# How does a nanobody meet the strand face of RlmCD?

What would a binder do with an arginine that sits among valines? That residue marks this site on RlmCD, a 23S rRNA (uracil-C5)-methyltransferase from the Terrabacteria group. Around it lie the greasy side chains of several strands, and further out are acidic residues and a loop carrying a methionine and a phenylalanine. The binder is a nanobody, numbered here sequentially along its chain.

Nobody has measured binding here: the structures and the outcomes alike come from a structure prediction model.

Target sequence: MARQGLRPDVVVLDPPRRGCAREALDAVIAMKAPRLVYVSCEPGTLARDLRYLAIRGYQVREVQPVDMFPWTHHVESIVLMTNSGLKGK

Starting nanobody: EVQLVESGGGLVQAGESLRLSCAASGSTDLLLIMGWYRQPPGKQREGVAAILITGRTHYAESVKGRFAISKANAKNTVYLQMNSLRPEDTAVYYCKVRQIGRSYWGQGTQVTVSS

The predicted pose of the binder on its target:
Amino acid sequence: MARQGLRPDVVVLDPPRRGCAREALDAVIAMKAPRLVYVSCEPGTLARDLRYLAIRGYQVREVQPVDMFPWTHHVESIVLMTNSGLKGK
Amino acid sequence: EVQLVESGGGLVQAGESLRLSCAASGSTDLLLIMGWYRQPPGKQREGVAAILITGRTHYAESVKGRFAISKANAKNTVYLQMNSLRPEDTAVYYCKVRQIGRSYWGQGTQVTVSS
């Protein structure tokens, strides 16, 4: 029996400091999720990967620093991206 | 809207353990960060531990190795296991949950560690 709903509502990305491999980004894009949540500890690879996702229609909506300990350390950032052309209508 | 219900606080002796729980209910879509803060007597509120939507955890240096944060996604509940408690851990502990654009705080639960 074929299943509908292989397109998730959201995909969560949590790559290492090197960021996502191009193939991993392509696979995520192919899932056609309307929302992506990208968790990053490395601004350079975050910026690179976000640019790649942007040319594929994903716009940044929110950047949320993980600011639990503001006096001591760099914090991770959680980025919400959406592709409004992929909302199911 | 998200409602948070904390439990598990109390009075214990140094070296003992407690487990705090925080159950989130309501509109629980995309809980990005769930965590615990504490306010010791006469001091500012400070971060203790957090667990991200990915399951990755972060801890204050003063609690690493003694405290463990975890969550049960099916229950939208975050836990703080506090082992080897010290008098310095005495504080009101607050649950905090971060969604897109909004944070929610629990009412706090008192933890008192006597020597």
């Amino acid at each position: 029996m074929a299943r509908q709903g292989l397109r998730p509502d959201v995909v969560v990305l949590d790559p290492p400091r090197r960021g996502c491999a191009r193939e991993a980004l392509d696979a995520v894009i192919a899932m056609k999720a309307p929302r992506l949540v990208y968790v990053s500890c490395e601004p350079g690879t975050l910026a690179r990967d976000l640019r790649y996702l942007a040319i594929r229609g994903y716009q940044v909506r929110e950047v949320q620093p993980v600011d639990m300990f503001p006096w001591t350390h760099h914090v991770e950032s959680i980025v919400l991206m959406t592709n409004s052309g992929l909302k199911g209508k | 809207e998200v409602q948070l219900v904390e439990s598990g606080g109390g009075l214990v002796q140094a070296g003992e353990s407690l487990r705090l729980s925080c159950a989130a209910s309501g509109s629980t879509d995309l809980l990005l960060i769930m965590g615990w803060y504490r306010q010791p007597p006469g001091k500012q509120r400070e971060g203790v531990a957090a667990i991200l939507i990915t399951g990755r955890t972060h801890y204050a240096e003063s609690v690493k190795g003694r405290f463990a944060i975890s969550k049960a996604n099916a229950k939208n509940t975050v836990y703080l296991q506090m082992n080897s408690l010290r008098p310095e851990d005495t504080a009101v502990y607050y649950c905090k949950v971060r969604q897109i654009g909004r944070s929610y705080w629990g009412q706090g639960t008192q933890v008192t560690v006597s020597s």

How does the starting design sit on the target? In CDR1, binder D29 forms a salt bridge with target R35, L30 lies against V10 and R35, and L32 and I33 cover I78. In CDR2, L52 meets V66, T54 meets D14 and V39, and R56 pairs with the acids D14 and E76. In CDR3, R98 reaches Q64 and I100 rests on L80. Each design below is compared with the running best, which at first is this one.

## 1. Can a larger ring serve at position 30?

The mutation is L to W at position 30, in CDR1. The leucine touches target V10 and R35, next to the salt bridge between binder D29 and R35.

Result: the design ranks worse, and the start remains the running best. W30 keeps both contacts and adds V37 and L80, but the D29 salt bridge is gone. The bulky ring may gain greasy contact at the expense of that charge pair.

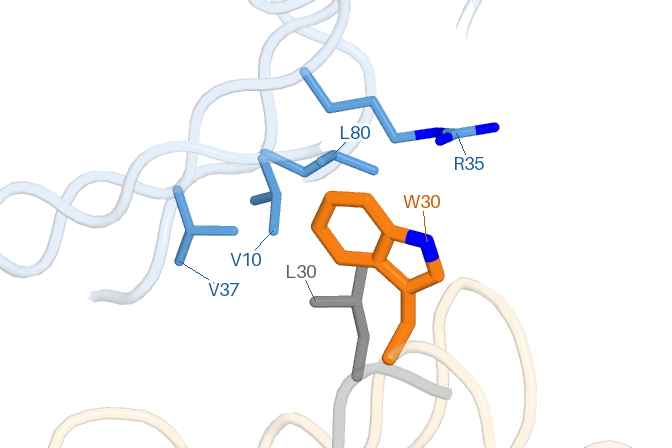
Close-up of L to W at position 30, old side chain gray, new one orange, and target V10, R35, V37 and L80 blue. These views use one predicted model apiece and draw its polar contacts as dashes; the text goes by what most predictions agree on, which may be fewer bonds.

## 2. Does position 54 need its hydroxyl?

Here T becomes V at position 54, in CDR2. The threonine lies against target D14 and V39 and makes no listed hydrogen bond.

Result: predicted binding is improved, and this design becomes the running best. V54 touches the same two residues. Valine is about the size of threonine but lacks the polar hydroxyl, which probably suits a place beside V39 better.

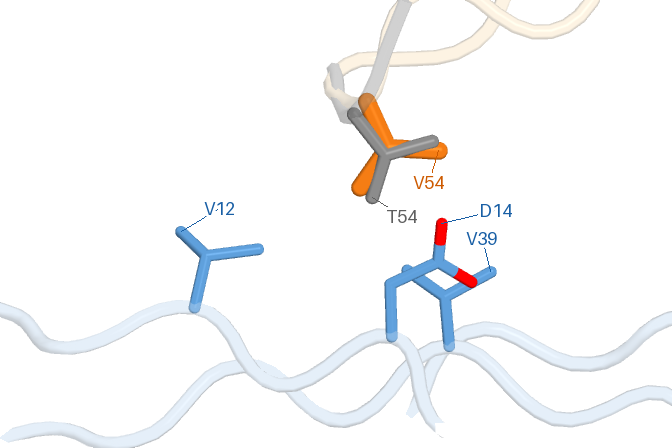
Close-up of T to V at position 54, with target V12, D14 and V39 drawn.

## 3. Is arginine special at position 98?

The mutation is R to K at position 98, in CDR3. In the running best, the arginine forms a salt bridge with target E62 and both hydrogen-bonds to and lies against Q64.

Result: predicted affinity is about the same, so the running best stands. K98 keeps only its contact with Q64 in the model. Lysine preserves the positive charge, which may be why losing the listed polar contacts costs so little.

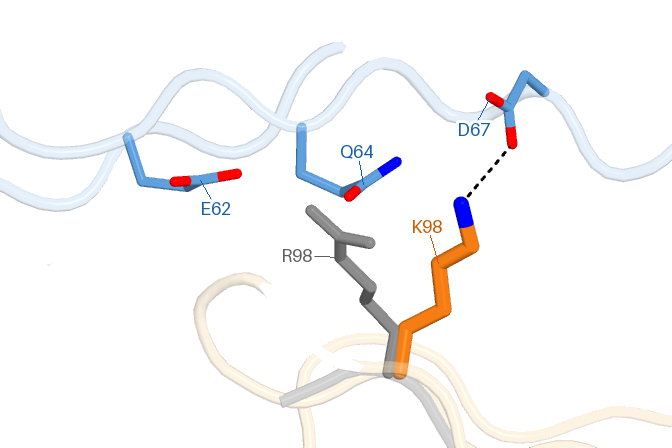
Close-up of R to K at position 98, with target E62, Q64 and D67 drawn.

## 4. What if the greasy tip of CDR3 becomes charged?

I is replaced by R at position 100. The isoleucine rests on target L80.

Result: computed binding goes up, and the R100 design is the new running best. The contact with L80 gives way to a hydrogen bond from the backbone of R100 to E62; the arginine side chain has no listed contact of its own. Elsewhere, D29 gains a salt bridge with R7, L32 reaches Q64, and L52 trades V66 for E76, while L30 loses V37 and V54 loses D14. With so many contacts shifting, they do not single out a cause.

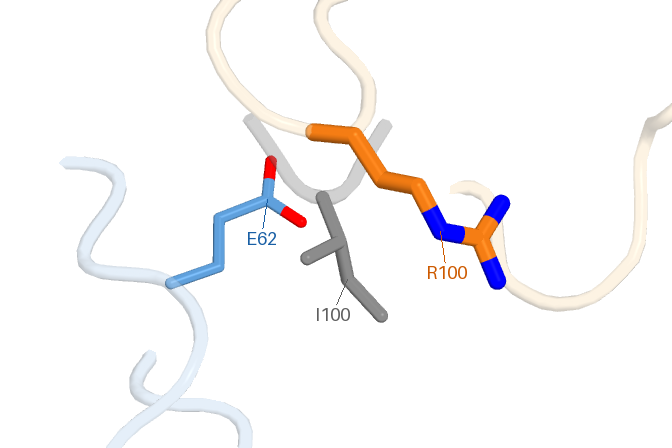
Close-up of I to R at position 100, the old binder laid onto the new pose, with target E62 drawn.

## 5. Can position 52 carry an acid while position 30 changes shape?

Two mutations come together: L to I at position 30 and L to E at position 52. L30 touches target V10 and R35; L52, in CDR2, lies against E76 and I78.

Result: the pair ranks worse and is not carried forward. I30 keeps both of its partners. E52 still touches I78 but brings a negative charge close to the negative E76, and binder H58 loses its hydrogen bond to E76. Repulsion between like charges is a plausible reason, though the pair does not separate the two mutations.

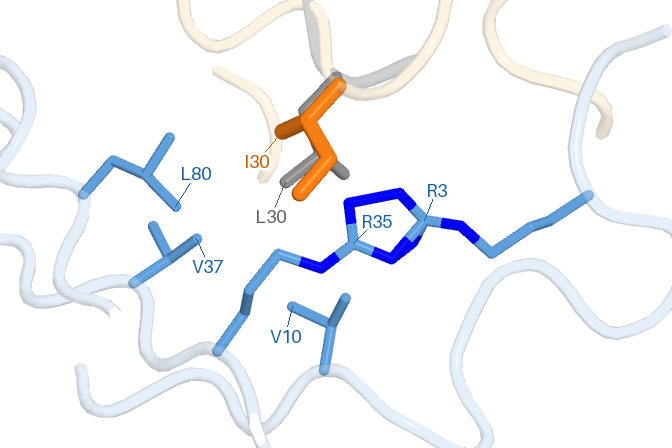
Close-up of L to I at position 30, with target R3, V10, R35, V37 and L80 drawn.

## 6. Would an aromatic ring with a hydroxyl fit position 52?

L becomes Y at position 52. As before, the leucine lies against target E76 and I78.

Result: this design ranks far worse, leaving the running best in place. On paper Y52 does well, touching V66 and I78 and hydrogen-bonding to E76. Yet R56 no longer lies against E76, and H58 loses V66. The ring may simply be too large here, disturbing its neighbors more than its own contacts repay.

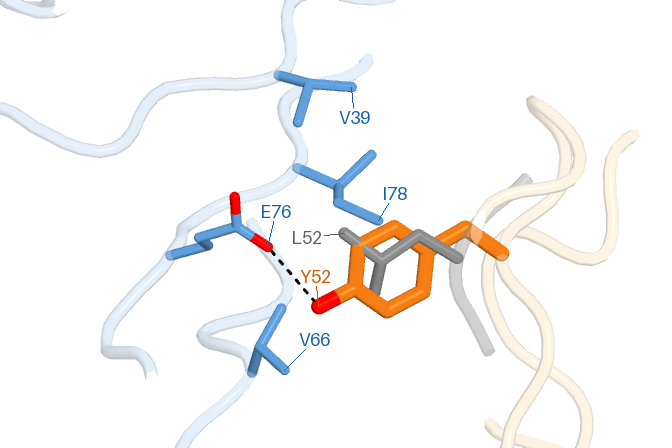
Close-up of L to Y at position 52, with target V39, V66, E76 and I78 drawn.

## 7. Does a lightly used position tolerate a charge?

The mutation is I to D at position 53, in CDR2. The isoleucine makes only slight contact with target V37 and I78.

Result: predicted binding is much weaker, and the mutation is dropped. D53 has the same slight contacts, but D29 loses its salt bridge with R7, L30 loses V10 and L32 loses V37; V54 gains V12. A likely reason is that a negative charge is poorly placed beside greasy V37 and I78.

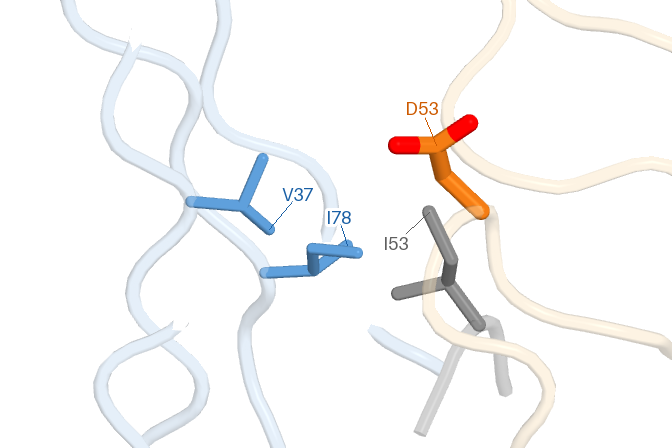
Close-up of I to D at position 53, with target V37 and I78 drawn.

## 8. Can tyrosine stand in for the arginine at position 56?

R is exchanged for Y at position 56, in CDR2. The arginine forms salt bridges with target D14 and E76 and also lies against E76.

Result: predicted affinity falls sharply, and R56 stays in the running best. Y56 hydrogen-bonds to D14 and touches D14 and V39, but has no listed contact with E76. A neutral side chain cannot replace a positive charge between two acids, which probably outweighs the new contacts, including those gained by L30, L52 and V54.

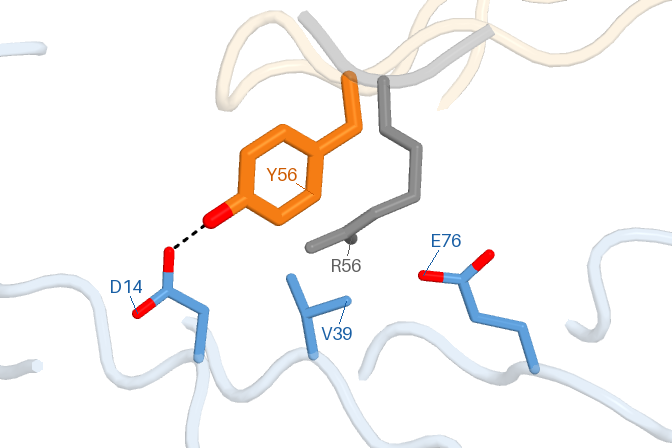
Close-up of R to Y at position 56, with target D14, V39 and E76 drawn.

## 9. What do a branched side chain and a proline do together?

This design combines L to I at position 52 with R to P at position 100. L52 touches target E76 and I78; R100 offers its backbone hydrogen bond to E62.

Result: the pair ranks better and becomes the running best. I52 now covers V66 and I78, while P100 rests on L80. R98 regains its salt bridge with E62 and hydrogen bond to Q64, and V54 regains D14, although D29 loses R7 and L32 loses V37 and Q64. Greasy side chains meeting greasy target residues may help, but neither mutation can be credited alone.

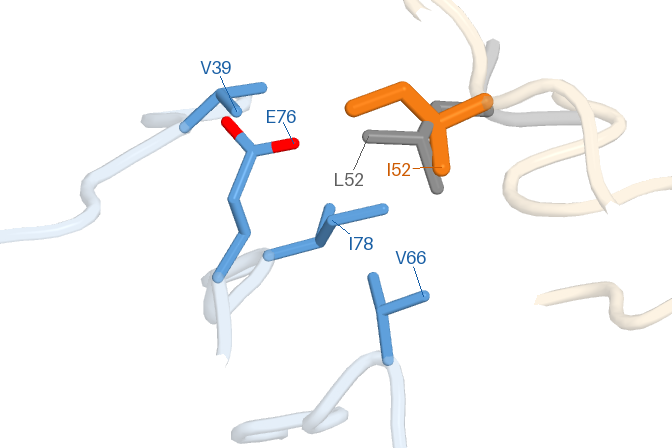
Close-up of L to I at position 52, with target V39, V66, E76 and I78 drawn.

## 10. Does lysine at position 98 fare differently in this background?

R to K at position 98 is tried again, now beside I52 and P100. The arginine holds target E62 by a salt bridge and Q64 by a hydrogen bond and side-chain contact.

Result: predicted binding is essentially unchanged, and R98 is kept. K98 retains the salt bridge with E62 and the contact with Q64, losing only the hydrogen bond. As before, either positive side chain seems to serve.

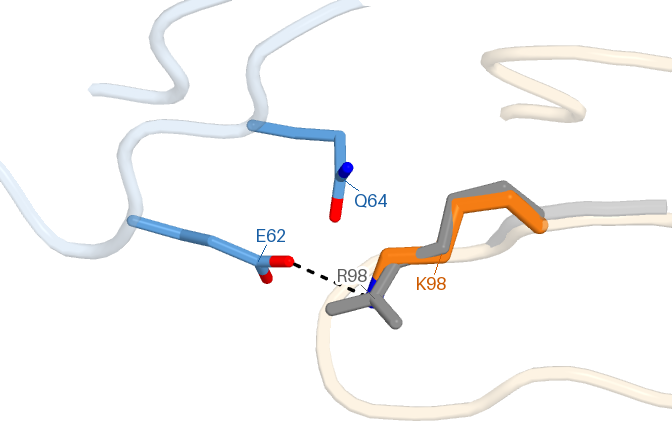
Close-up of R to K at position 98, with target E62 and Q64 drawn.

## 11. Can two CDR2 side chains be trimmed at once?

The mutations are I to V at position 52 and R to K at position 56. I52 covers target V66 and I78; R56 bridges D14 and E76 and lies against E76.

Result: computed binding goes down by a large margin, and neither mutation is carried forward. V52 keeps I78 but loses V66. K56 keeps both salt bridges but no longer lies against E76. Lost contact from smaller or slimmer side chains could explain the drop, but how much each contributes is unknown.

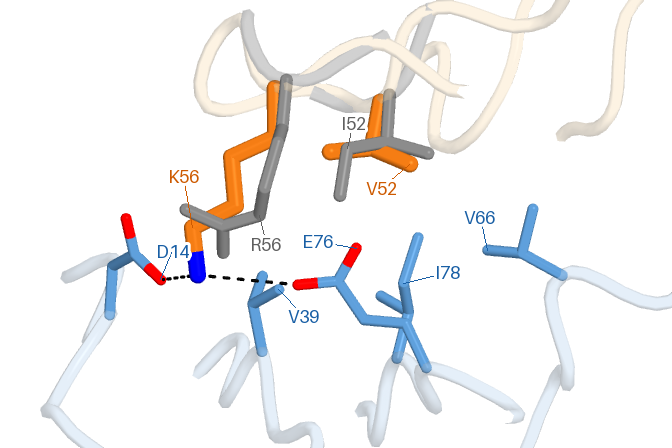
Close-up of R to K at position 56 and I to V at position 52, with target D14, V39, V66, E76 and I78 drawn.

## 12. Does a polar residue matter at position 34?

M is changed to Q at position 34, in CDR1. The methionine has no lasting contact with the target.

Result: the design ranks about the same, so the running best does not change. Q34 makes no lasting contact either. With the target out of reach before and after, little effect on the interface is to be expected.

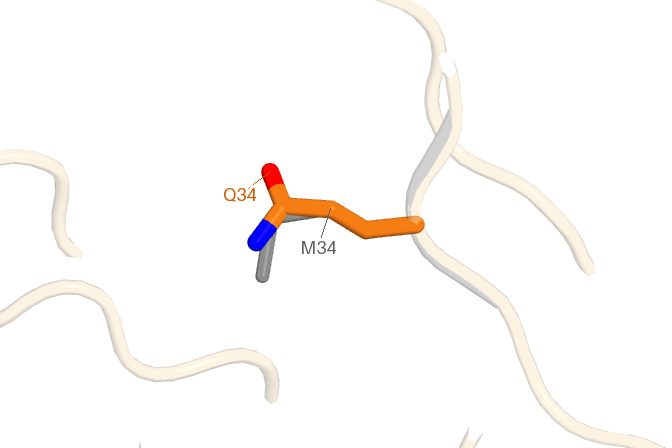
Close-up of M to Q at position 34, with no target residue close enough to be drawn.

## 13. Would a positive charge at position 54 exploit D14?

The mutation is V to K at position 54. The valine lies against target D14 and V39.

Result: predicted binding is far weaker, and V54 stays. K54 touches V12 and D14 but forms no listed salt bridge with D14, and the contact with V39 is lost; I53 gains V12. A long, charged side chain probably suits this partly greasy spot poorly.

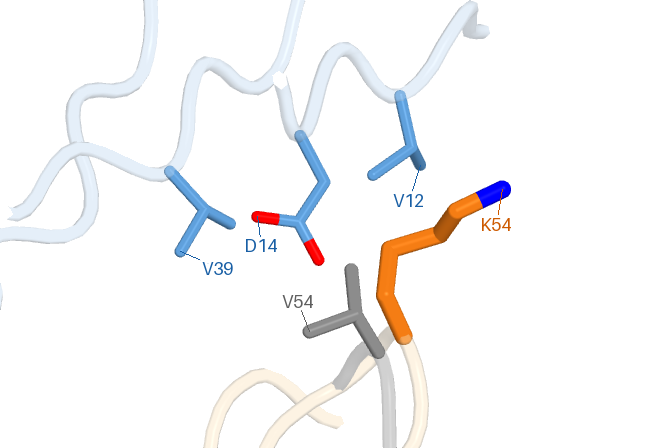
Close-up of V to K at position 54, with target V12, D14 and V39 drawn.

## 14. Can a tryptophan at position 30 accompany that lysine?

L to W at position 30 is paired with V to K at position 54. L30 touches target V10 and R35; V54 touches D14 and V39.

Result: the pair ranks far worse, and the running best is untouched. W30 adds V37, but the salt bridge between D29 and R35 disappears. K54 again trades V39 for V12, and H58 loses V66. The lysine alone already ranks far worse in this background, so it likely accounts for much of the fall; the tryptophan's share is unclear.

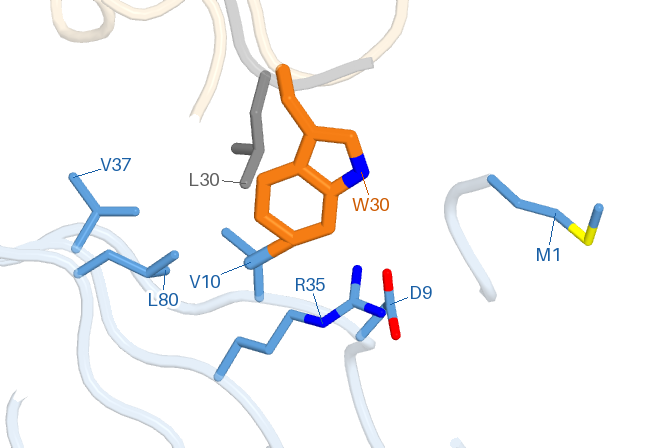
Close-up of L to W at position 30, with target M1, D9, V10, R35, V37 and L80 drawn.

## 15. If charge is removed, can position 54 be large?

V becomes F at position 54. The valine's partners are again target D14 and V39.

Result: predicted affinity drops heavily, and the mutation is not kept. F54 touches V12 and D14 but not V39, while I53 gains V12. Phenylalanine is greasy, so polarity is not the obvious problem; its size probably is.

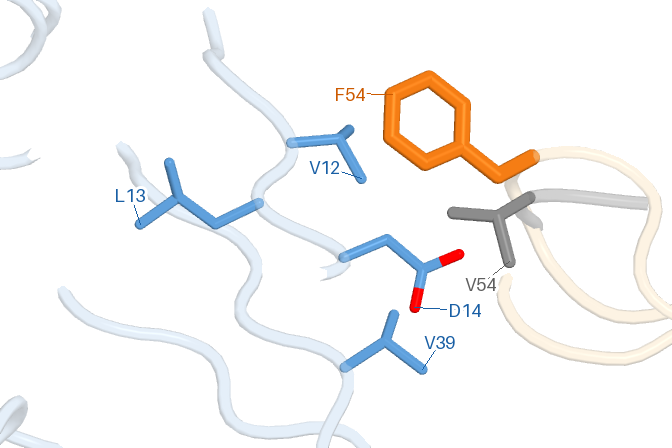
Close-up of V to F at position 54, with target V12, L13, D14 and V39 drawn.

## 16. Does a ring at position 31 reach the target?

The mutation is L to F at position 31, in CDR1. The leucine has no lasting target contact.

Result: predicted binding is about level, and the running best stands. F31 does not settle against the target either. V54 loses its listed contact with V39, without a visible cost in the ranking.

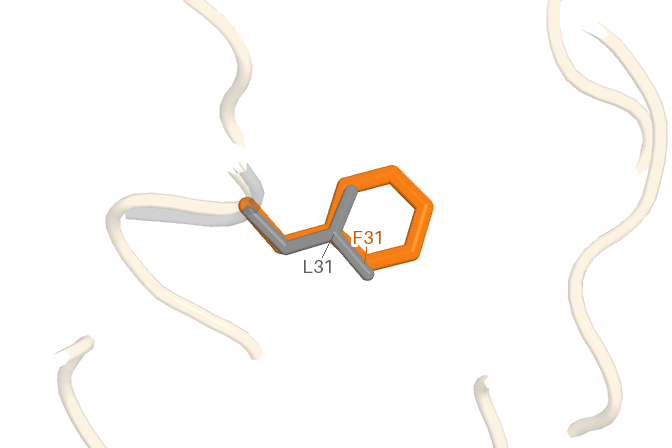
Close-up of L to F at position 31, with no target residue close enough to be drawn.

## 17. Can position 50 hold a long, charged side chain?

A is replaced by K at position 50, in CDR2. The alanine lies against target M68.

Result: the change leaves computed binding roughly where it was, and A50 is retained. K50 still touches M68, while I33 loses V66, Y37 loses M68 and H58 loses F69. The contacts do not explain why these losses carry no clear penalty.

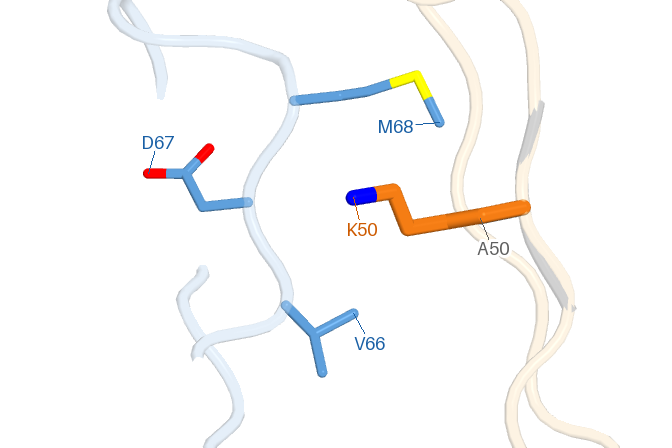
Close-up of A to K at position 50, with target V66, D67 and M68 drawn.

## 18. What if CDR1 gains two rings?

L to F at position 30 joins I to Y at position 33. L30 touches target V10 and R35; I33 covers V66 and I78.

Result: this design ranks far worse and is set aside. F30 reaches V10, V37 and L80 but leaves R35, and D29 loses its salt bridge there. Y33 touches Q64 instead of V66 and I78. The larger rings may upset a fit that the smaller side chains allow, though the two effects cannot be separated.

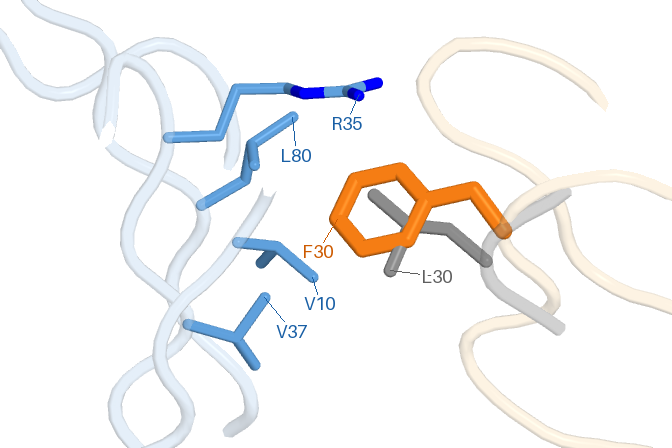
Close-up of L to F at position 30, with target V10, R35, V37 and L80 drawn.

## 19. Is the length of the acid at position 29 critical?

The mutation is D to E at position 29, in CDR1. The aspartate forms a salt bridge with target R35.

Result: predicted binding is unchanged, within what the ranking can tell, and D29 remains. E29 forms the same salt bridge. Glutamate is longer but equally negative, so charge seems to matter more than exact length.

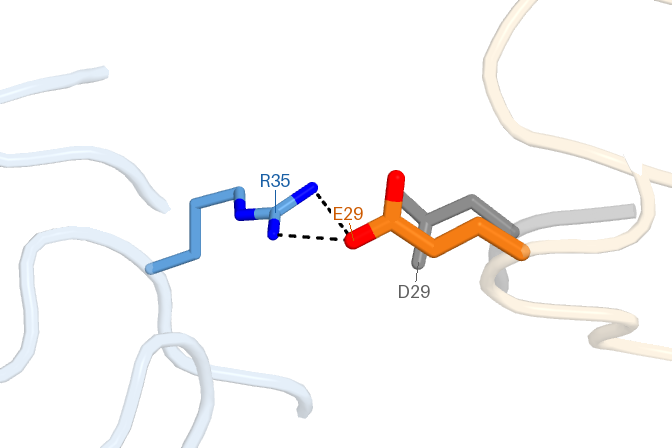
Close-up of D to E at position 29, with target R35 drawn.

## Which design leads, and what does this target want?

The overall best is the design with V54, I52 and P100, which ranks far better than the start. Its modelled interface is confident, and it also includes a hydrogen bond from the backbone of binder G101 to target E62.

Final nanobody: EVQLVESGGGLVQAGESLRLSCAASGSTDLLLIMGWYRQPPGKQREGVAAIIIVGRTHYAESVKGRFAISKANAKNTVYLQMNSLRPEDTAVYYCKVRQPGRSYWGQGTQVTVSS

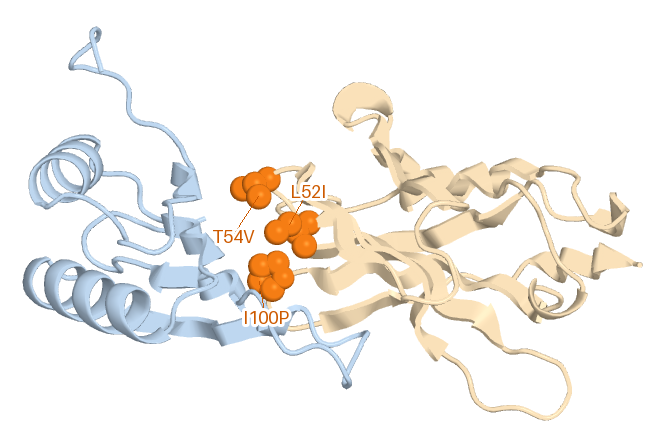
The whole final complex, target pale blue and binder pale orange, with side chains that differ from the start as orange spheres.

What do the predictions favor in CDR1? They favor an acid at position 29 to meet target R35; aspartate and glutamate serve about equally. Beside it, leucine at position 30 is the safest choice: tryptophan alone ranks worse, and the other replacements fail only in combinations. Isoleucine at position 33 covers V66 and I78, and its one replacement, tyrosine, was tried only alongside another mutation.

What about CDR2? Position 54 favors a small, greasy side chain, with valine ahead of threonine and far ahead of lysine or phenylalanine. Position 52 appears to favor a mid-sized greasy residue against V66 and I78. Tyrosine there is clearly poor, while the cases for isoleucine and against glutamate or valine rest on paired mutations. Position 53 should stay free of negative charge. Position 56 favors arginine between D14 and E76; tyrosine fails alone, and lysine is doubtful because it was tested only in a pair.

And CDR3? A positive charge at position 98, from arginine or lysine, suits E62 and Q64. Position 100 is less settled: arginine improves on isoleucine, and proline arrives with a further gain that it shares with I52. Positions 31, 34 and 50 tolerated the single changes tried, so they offer room for variation but no predicted gain so far.

What is best avoided? The predictions speak against bulk at positions 52 and 54, against charge where the target is greasy at positions 53 and 54, and against giving up the positive charge at position 56. They also carry a broader caution: a new contact is no guarantee of a better design if its neighbors lose theirs.